Client: What does the starting design look like, and how does it sit on its target?

Consultant: It is an 82-residue minibinder against PhoP, a virulence transcriptional regulatory protein from Oceanospirillales. The sequence used may be just one domain.

Target: MHIAIVEDNPDLRTELEYLLTHSGYTVTAVSTAADFYRCLNAADGGIDVVLLDLGLPDEDGLSVARKIKGIPGMVVIMLTARGHLKDRVDGLESGADAYLTKPVNVMELIAVIESVTRRVRVERGVNQPAGVADQFSIDSSGRRLFLPDGNTVSLTRSEGVVIKVLSGYGMETVSRRSISEALGQDYMHYDERRLEAIISRLRKKLRESYPEMEVIKAARGIGYQLLVPVEQV

Starting design: HYHPRRYTAEELIKQLRERLDIFKYYLGLYEDAVSFLRRIRFLFKSEEDLREFAREFYRIMYGVEESEEDEEDVEGFVEEVL

Folding the sequences together gives this model.
Amino acid sequence: MHIAIVEDNPDLRTELEYLLTHSGYTVTAVSTAADFYRCLNAADGGIDVVLLDLGLPDEDGLSVARKIKGIPGMVVIMLTARGHLKDRVDGLESGADAYLTKPVNVMELIAVIESVTRRVRVERGVNQPAGVADQFSIDSSGRRLFLPDGNTVSLTRSEGVVIKVLSGYGMETVSRRSISEALGQDYMHYDERRLEAIISRLRKKLRESYPEMEVIKAARGIGYQLLVPVEQV
Amino acid sequence: HYHPRRYTAEELIKQLRERLDIFKYYLGLYEDAVSFLRRIRFLFKSEEDLREFAREFYRIMYGVEESEEDEEDVEGFVEEVL
């Protein structure tokens, strides 16, 4: 991921370049809007994220943000001195995707970048060749999933509960509430973030162990479903 | 210039708690949390500090109390970060 830093303060520019480079980003740091436009026009790999100071010496940072607003896939993050900008930006219909208040906290900076730039997970649907047996089974304890290729996947307690609940609905969509209740969460107090964490890790584990096809599908805004039959043994 | 300042798990847990609403807003999705922790590895004094922070991060962010039942999920997250 390629990040451009547009900041005229040399100490802050050096600090940001250092932090982001050590975080594993590709970084281009410039001090003016003119130099940014030059990099933007010359960048063969493209710029994915712009950290854009409002107080540039040659052009207002909001003007820069408006000019690049329509560029597909580009994320604009503004650096602001204080909360005063919120009132101006709200009144001017900003082109920015996020705002950071100076002084910049390193964990907050990286959290914002990762959140705003998060890539959409690409679901893989792969048809099995004719003659491949697709028998999945889960043991009675919910701790082992047996794959059609003879491999096994070790499951946590929570992951086993999820697969068992889904298998009980015969590949129909199961609501988030139904799955959370099976995990022992109260209807009035269940936390969808916990379920999402369990499902995400389980789906990754299945993709690594059985890359031939997707086993669990998310039905956005509804819940989850198995795409294969799983037998309880 | 200089080597980056490196932190203990305790120092970064304090920063997480001080700004918890911000981190919950931006890192509510599991994959974003994993990517975030991988990006900040260079901040830690040791791998042990990273492991300790990742455990507490998971518990704080997902409302998981210390319990034997959920420890496997916590350790699964730690291993994915590493």

The binder's first two helices lie against the target helix running from V106 to R118, with binder F23, Y26, F36 and I40 covering target M107, I110, A111 and V112 between them. Binder P4 and F42 reach the target's Y18 to S23 stretch, while binder D70, E72 and D73 pair with target arginines. All structures here, and every rise or fall in binding, are computational predictions that no measurement has confirmed.

Client: What does Y26R + F36Y do?

Consultant: Computed binding goes down sharply, so the starting design remains the running best. Binder Y26 lay on target A111, V112 and S115, and F36 on M107, I110 and A111. The mutant has no reliable placement. A charge and a hydroxyl may suit this greasy surface poorly, though their effects can't be separated.

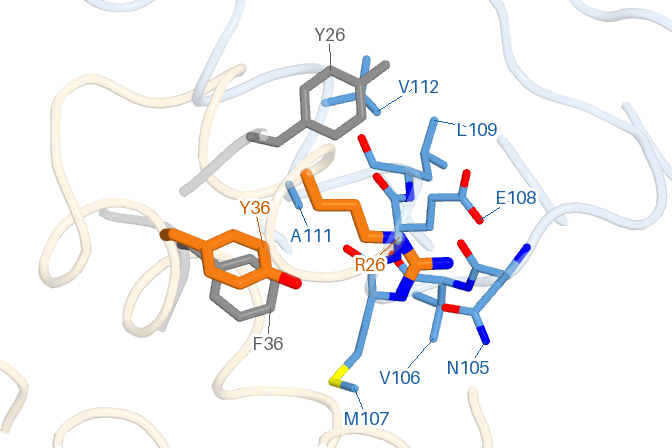
Y26R + F36Y on the earlier pose near target M107, A111 and V112, with old side chains gray, new ones orange and target residues blue. Only one of the repeated predictions is pictured each time, with dashes for its possible hydrogen bonds; some don't hold up in repeat predictions, and the text doesn't count them.

Client: And L12F + Y62W?

Consultant: Computed binding holds about level, and neither is kept. Binder F12 rests on target M107 as the leucine did, while W62 gives up the tyrosine's contact with target R193 and A197. The larger rings bring no evident benefit.

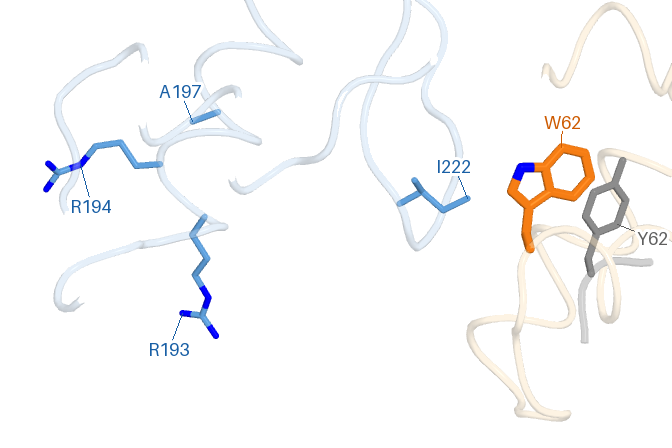
Y62W with target R193, R194 and A197.

Client: What about L29D?

Consultant: Computed binding goes up, making this the running best. The binder's loop leucine leaned on target R118 and E196. Aspartate forms a salt bridge with R118, and binder E31 gains bridges to target R118 and R207. Charge pairing around that arginine probably explains the gain.

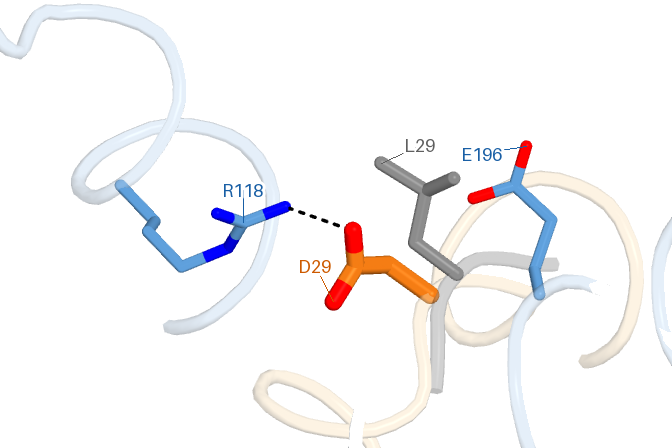
L29D with target R118 and E196.

Client: How does Y30S + F36E fare?

Consultant: It takes computed binding far down and is discarded. Binder Y30 covered target A197, S200 and R201, and F36 sat on the M107 patch. With both rings gone, no dependable binding mode emerges. Burying a glutamate among nonpolar side chains is probably costly, but the serine could also be responsible.

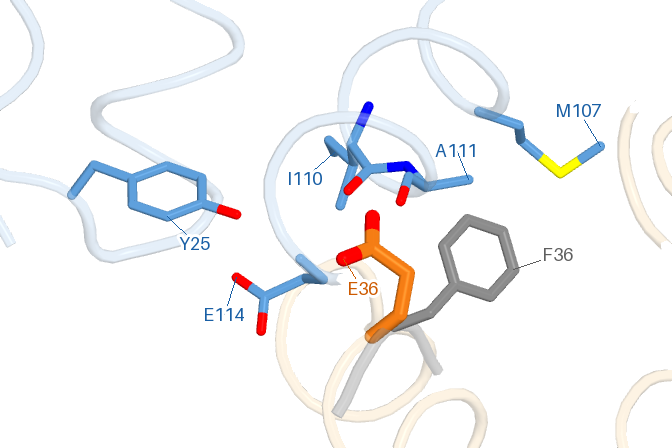
F36E on the earlier pose, near target M107, I110 and A111.

Client: What happens with P4I + E80A?

Consultant: Computed binding goes up, and both enter the running best. Binder P4 touched target Y18, and isoleucine extends that contact to H22, plausibly a better nonpolar fit against the rings. Binder A80 gives up the glutamate's salt bridge to target K204, so the pair succeeds without it. This mutant alone can't divide the credit.

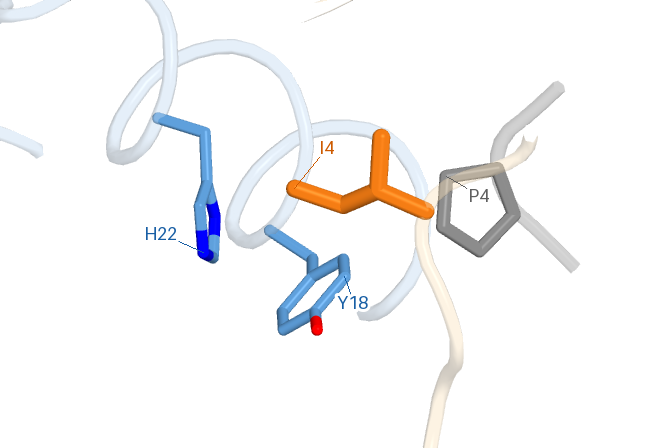
P4I with target Y18 and H22.

Client: And I4L + F36H + R39E?

Consultant: There is a large drop in computed binding, and nothing carries forward. Besides altering the binder's contact with target Y18 and H22, this makes position 36 more polar and reverses a charge. Binder R39 hydrogen-bonded to the backbone of target S23 and G24 and paired with E114, which glutamate would be expected to repel. The mutant's placement is too uncertain to check that.

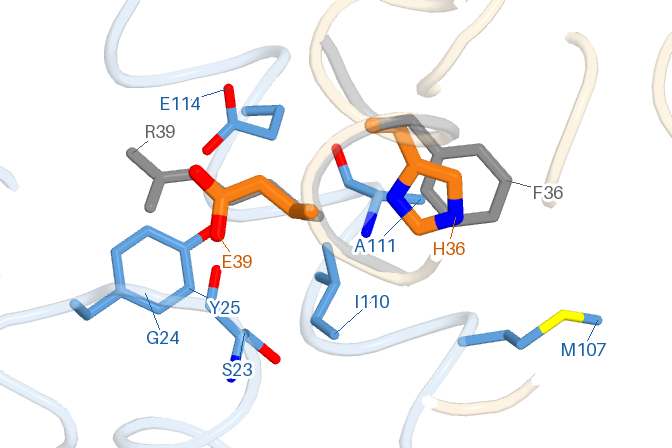
R39E and F36H on the earlier pose, near target S23, G24, M107 and E114.

Client: What does E31D do?

Consultant: Computed binding is essentially unchanged, so the running best stands. Binder E31 lay against target R118, whereas the shorter aspartate only grazes S200 and K204. New contacts elsewhere, including a hydrogen bond from binder Y58 to target R201, may compensate.

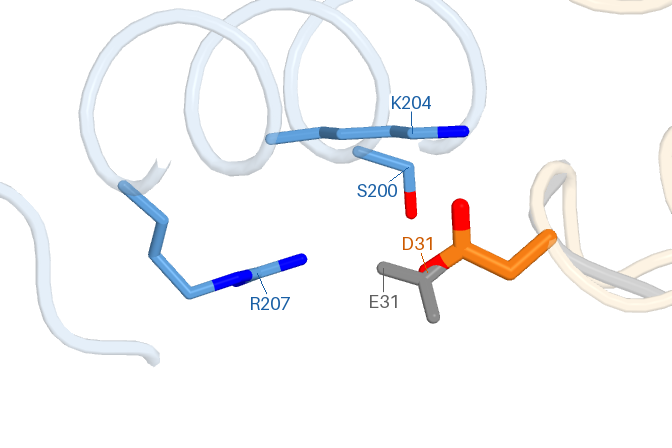
E31D with target S200, K204 and R207.

Client: How about I4L + D29L?

Consultant: Computed binding stays about the same, and the pair is not adopted. The binder shifts, with L4 keeping target Y18 but losing H22. Binder L29 lies against target R118, which the aspartate only brushes in the running best's model. Leucine's packing may stand in for the charge here.

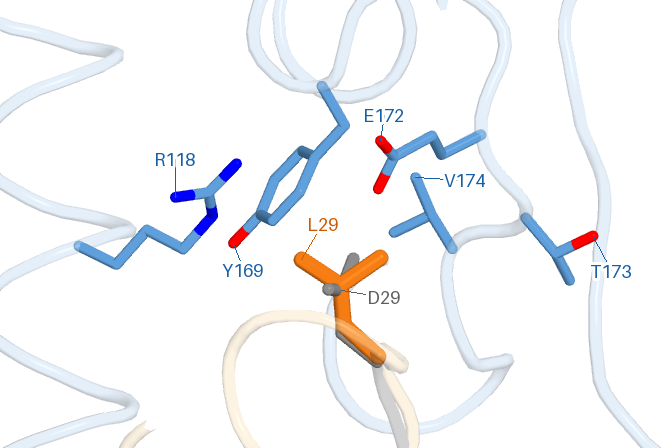
D29L with target R118, Y169 and E172.

Client: What comes of L50Y?

Consultant: Computed binding goes up, giving a new running best. Neither leucine nor tyrosine at this spot in the binder's third helix makes lasting contact with the target. Elsewhere, binder Y2 gains target E15, D32 gains S115, and R39 regains a backbone hydrogen bond to S23. The effect is presumably indirect, since no contact at the site explains it.

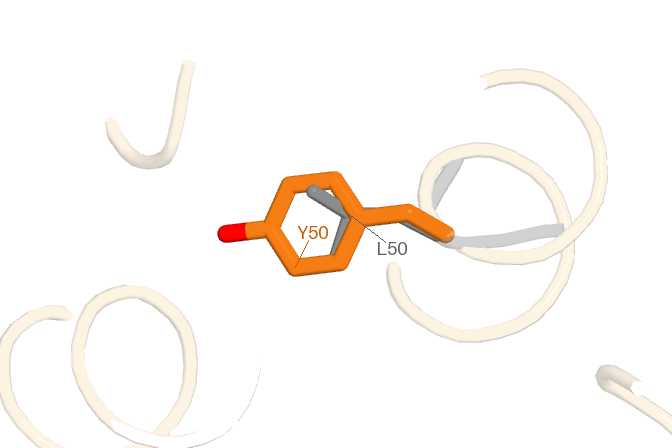
L50Y, with no target residue near enough to draw.

Client: And I4F + F23L + D29S?

Consultant: That sends computed binding down, and the mutant is set aside. Binder F4 holds target Y18 but not H22. Binder F23 spanned target M107, E108 and A111, while leucine reaches only M107. Serine at 29 loses the salt bridge to target R118. Any of these losses could contribute.

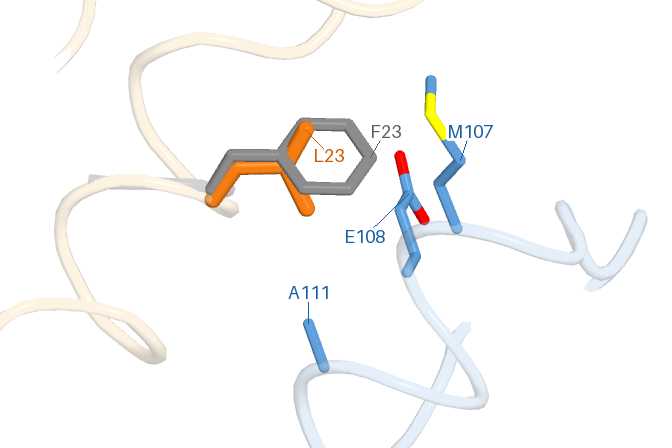
F23L with target M107, E108 and A111.

Client: What about D29S alone?

Consultant: Computed binding again goes down, so aspartate stays. Binder S29 merely skims target R118 and E196, and R39 loses a backbone hydrogen bond to target S23. Serine seems to offer R118 neither aspartate's charge nor leucine's packing surface.

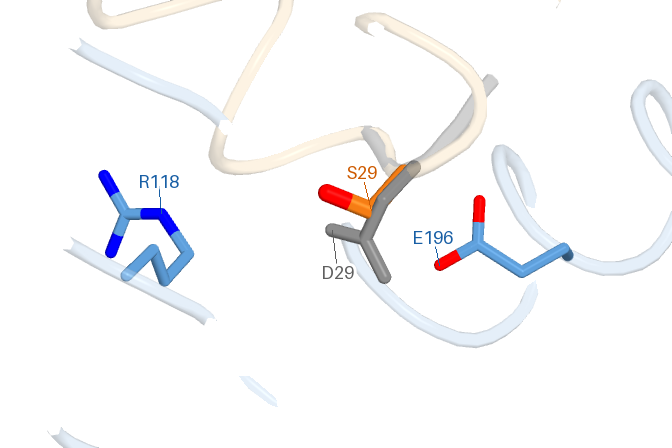
D29S with target R118 and E196.

Client: How does E31D + D32V turn out?

Consultant: Up goes computed binding, and the pair joins the running best. Binder D32 touched target S115 and bridged to R118. Valine lies against E114, S115 and R118, while binder D31 turns the glutamate's contact with R118 into a salt bridge. E31D was neutral on an earlier design, which hints at the valine or the combination: one residue packs while its neighbour supplies the charge.

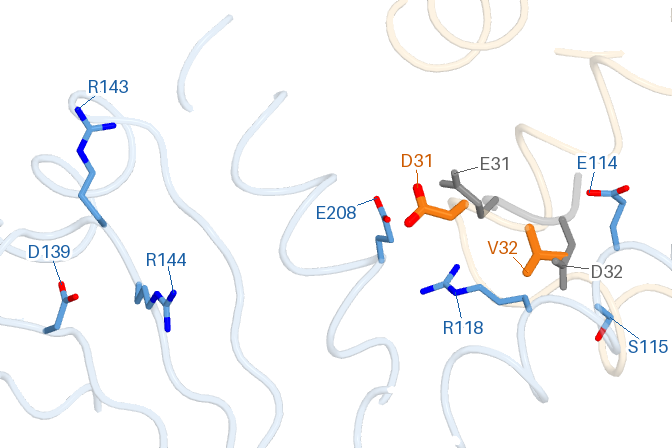
D32V and E31D with target E114, S115 and R118.

Client: What does A80E do?

Consultant: It brings computed binding down, so alanine is retained. Neither residue at binder position 80 holds a steady target contact, and the original bridge to target K204 does not return. This suggests that alanine helped in the earlier pair, although the contacts don't show why.

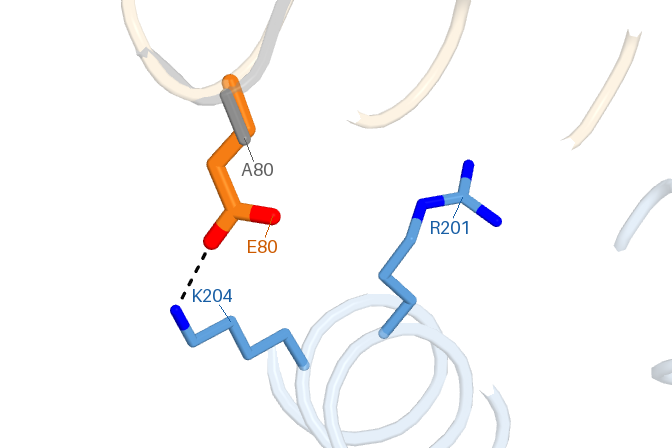
A80E with target R201 and K204.

Client: And F42S + F77Y?

Consultant: Computed binding goes down, leaving the running best as it is. Binder F42 covered target L19, H22 and S23, and serine replaces that with a hydrogen bond to the H22 backbone. Binder Y77 just brushes target R201, where phenylalanine had no stable contact. The lost ring at 42 is the likelier cause, though binder R38 also comes near the like-charged target K204.

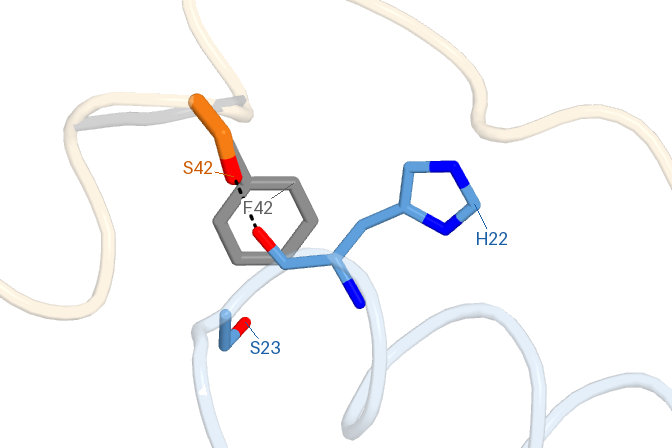
F42S with target H22 and S23.

Client: What happens with I4N + L27Y?

Consultant: Computed binding falls steeply, and both are dropped. Binder I4 lay across target Y18, L19 and H22, and L27 on A111. The mutant has no trustworthy position on the target. Asparagine may be too polar for the first site, or tyrosine too bulky for the second.

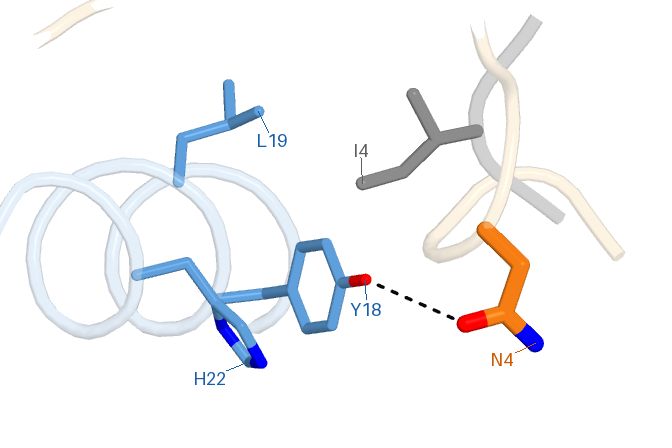
I4N with target Y18, L19 and H22.

Client: How about L27A + Y62F + G76S?

Consultant: With these, computed binding goes up, and all three pass into the running best. Binder A27 keeps only a trace of leucine's contact with target A111. Binder F62 and S76 graze target T156 and R157 respectively, where their predecessors had no steady partner. The binder shifts, bringing its Y30 onto target R143, Y58 onto T156, and S35 into a hydrogen bond with E114. That repositioning may be the benefit, but no single substitution can claim it.

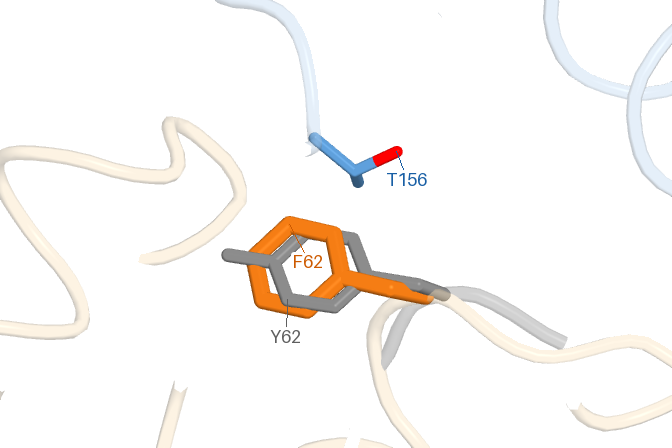
Y62F with target T156.

Client: And A27K + F62I + E72D?

Consultant: Computed binding goes down by a wide margin, and none is kept. Binder I62 settles against target T156, but K27 loses touch with A111, and the shorter D72 loses the salt bridge to R157. Binder F23 also leaves target M107 and E108, Q15 loses its hydrogen bond to N105, and D21 approaches the like-charged E108. The first helix appears to be dislodged, perhaps by the long lysine.

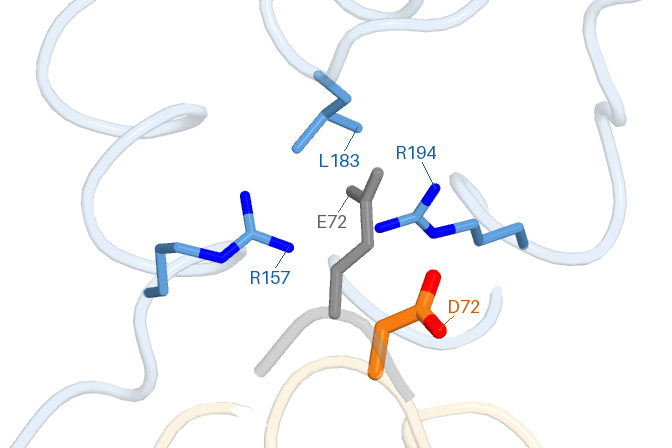
E72D with target R157, L183 and R194.

Client: What does F42S + D70Y give?

Consultant: Lower computed binding, so the running best is unchanged. Binder S42 again trades broad packing for a hydrogen bond to the target H22 backbone. Binder D70 hydrogen-bonded to target S158 and paired with R194, whereas tyrosine hardly reaches R194. The binder moves, and its I40 leaves target M107. Both mutants containing F42S lose ground, which implicates it without isolating it.

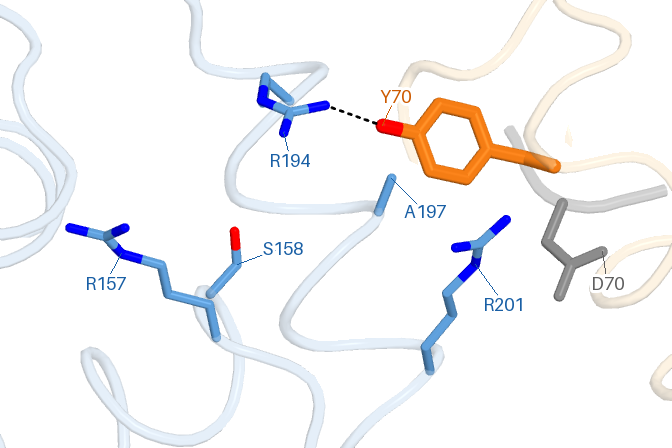
D70Y with target R157, S158 and R194.

Client: Which design is best overall?

Consultant: The one carrying P4I + L27A + L29D + E31D + D32V + L50Y + Y62F + G76S + E80A. Its computed binding is far above the starting design's, and its interface is predicted with confidence.

Final design: HYHIRRYTAEELIKQLRERLDIFKYYAGDYDVAVSFLRRIRFLFKSEEDYREFAREFYRIMFGVEESEEDEEDVESFVEAVL

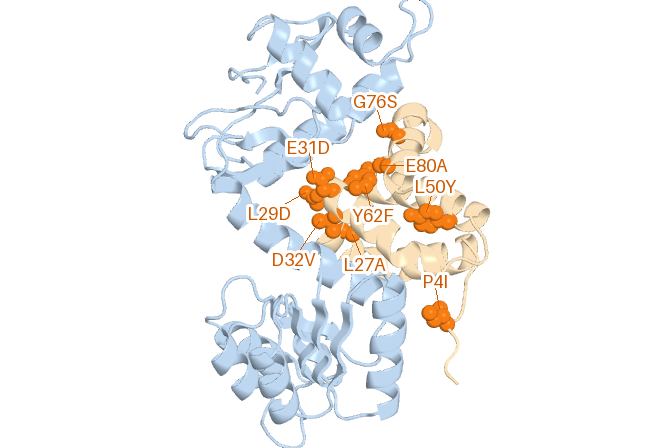
The final complex, with the target pale blue, the binder pale orange and side chains that differ from the start as orange spheres.

Client: So what does this target want from a binder?

Consultant: The predictions favor nonpolar cover over target M107, I110, A111 and V112, supplied by binder F23, Y26, F36 and I40. They also favor isoleucine at binder position 4 and phenylalanine at 42, against target Y18, L19, H22 and S23.

Around that core, they favor complementary charges: binder R19 for target E108, R39 for E114, D29 and D31 for R118, D70 for R194, and E72 and D73 for R157. Not every salt bridge is needed, since the best design has valine at binder position 32 and alanine at 80. Tyrosine at 50 helps without touching the target.

The predictions argue against serine at binder position 29 and glutamate at 80. With less certainty, because these substitutions came in groups, they discourage polar replacements for F36 or F42, a reversed charge at 39, tyrosine or lysine at 27, and weakening the acidic contacts at 70 and 72.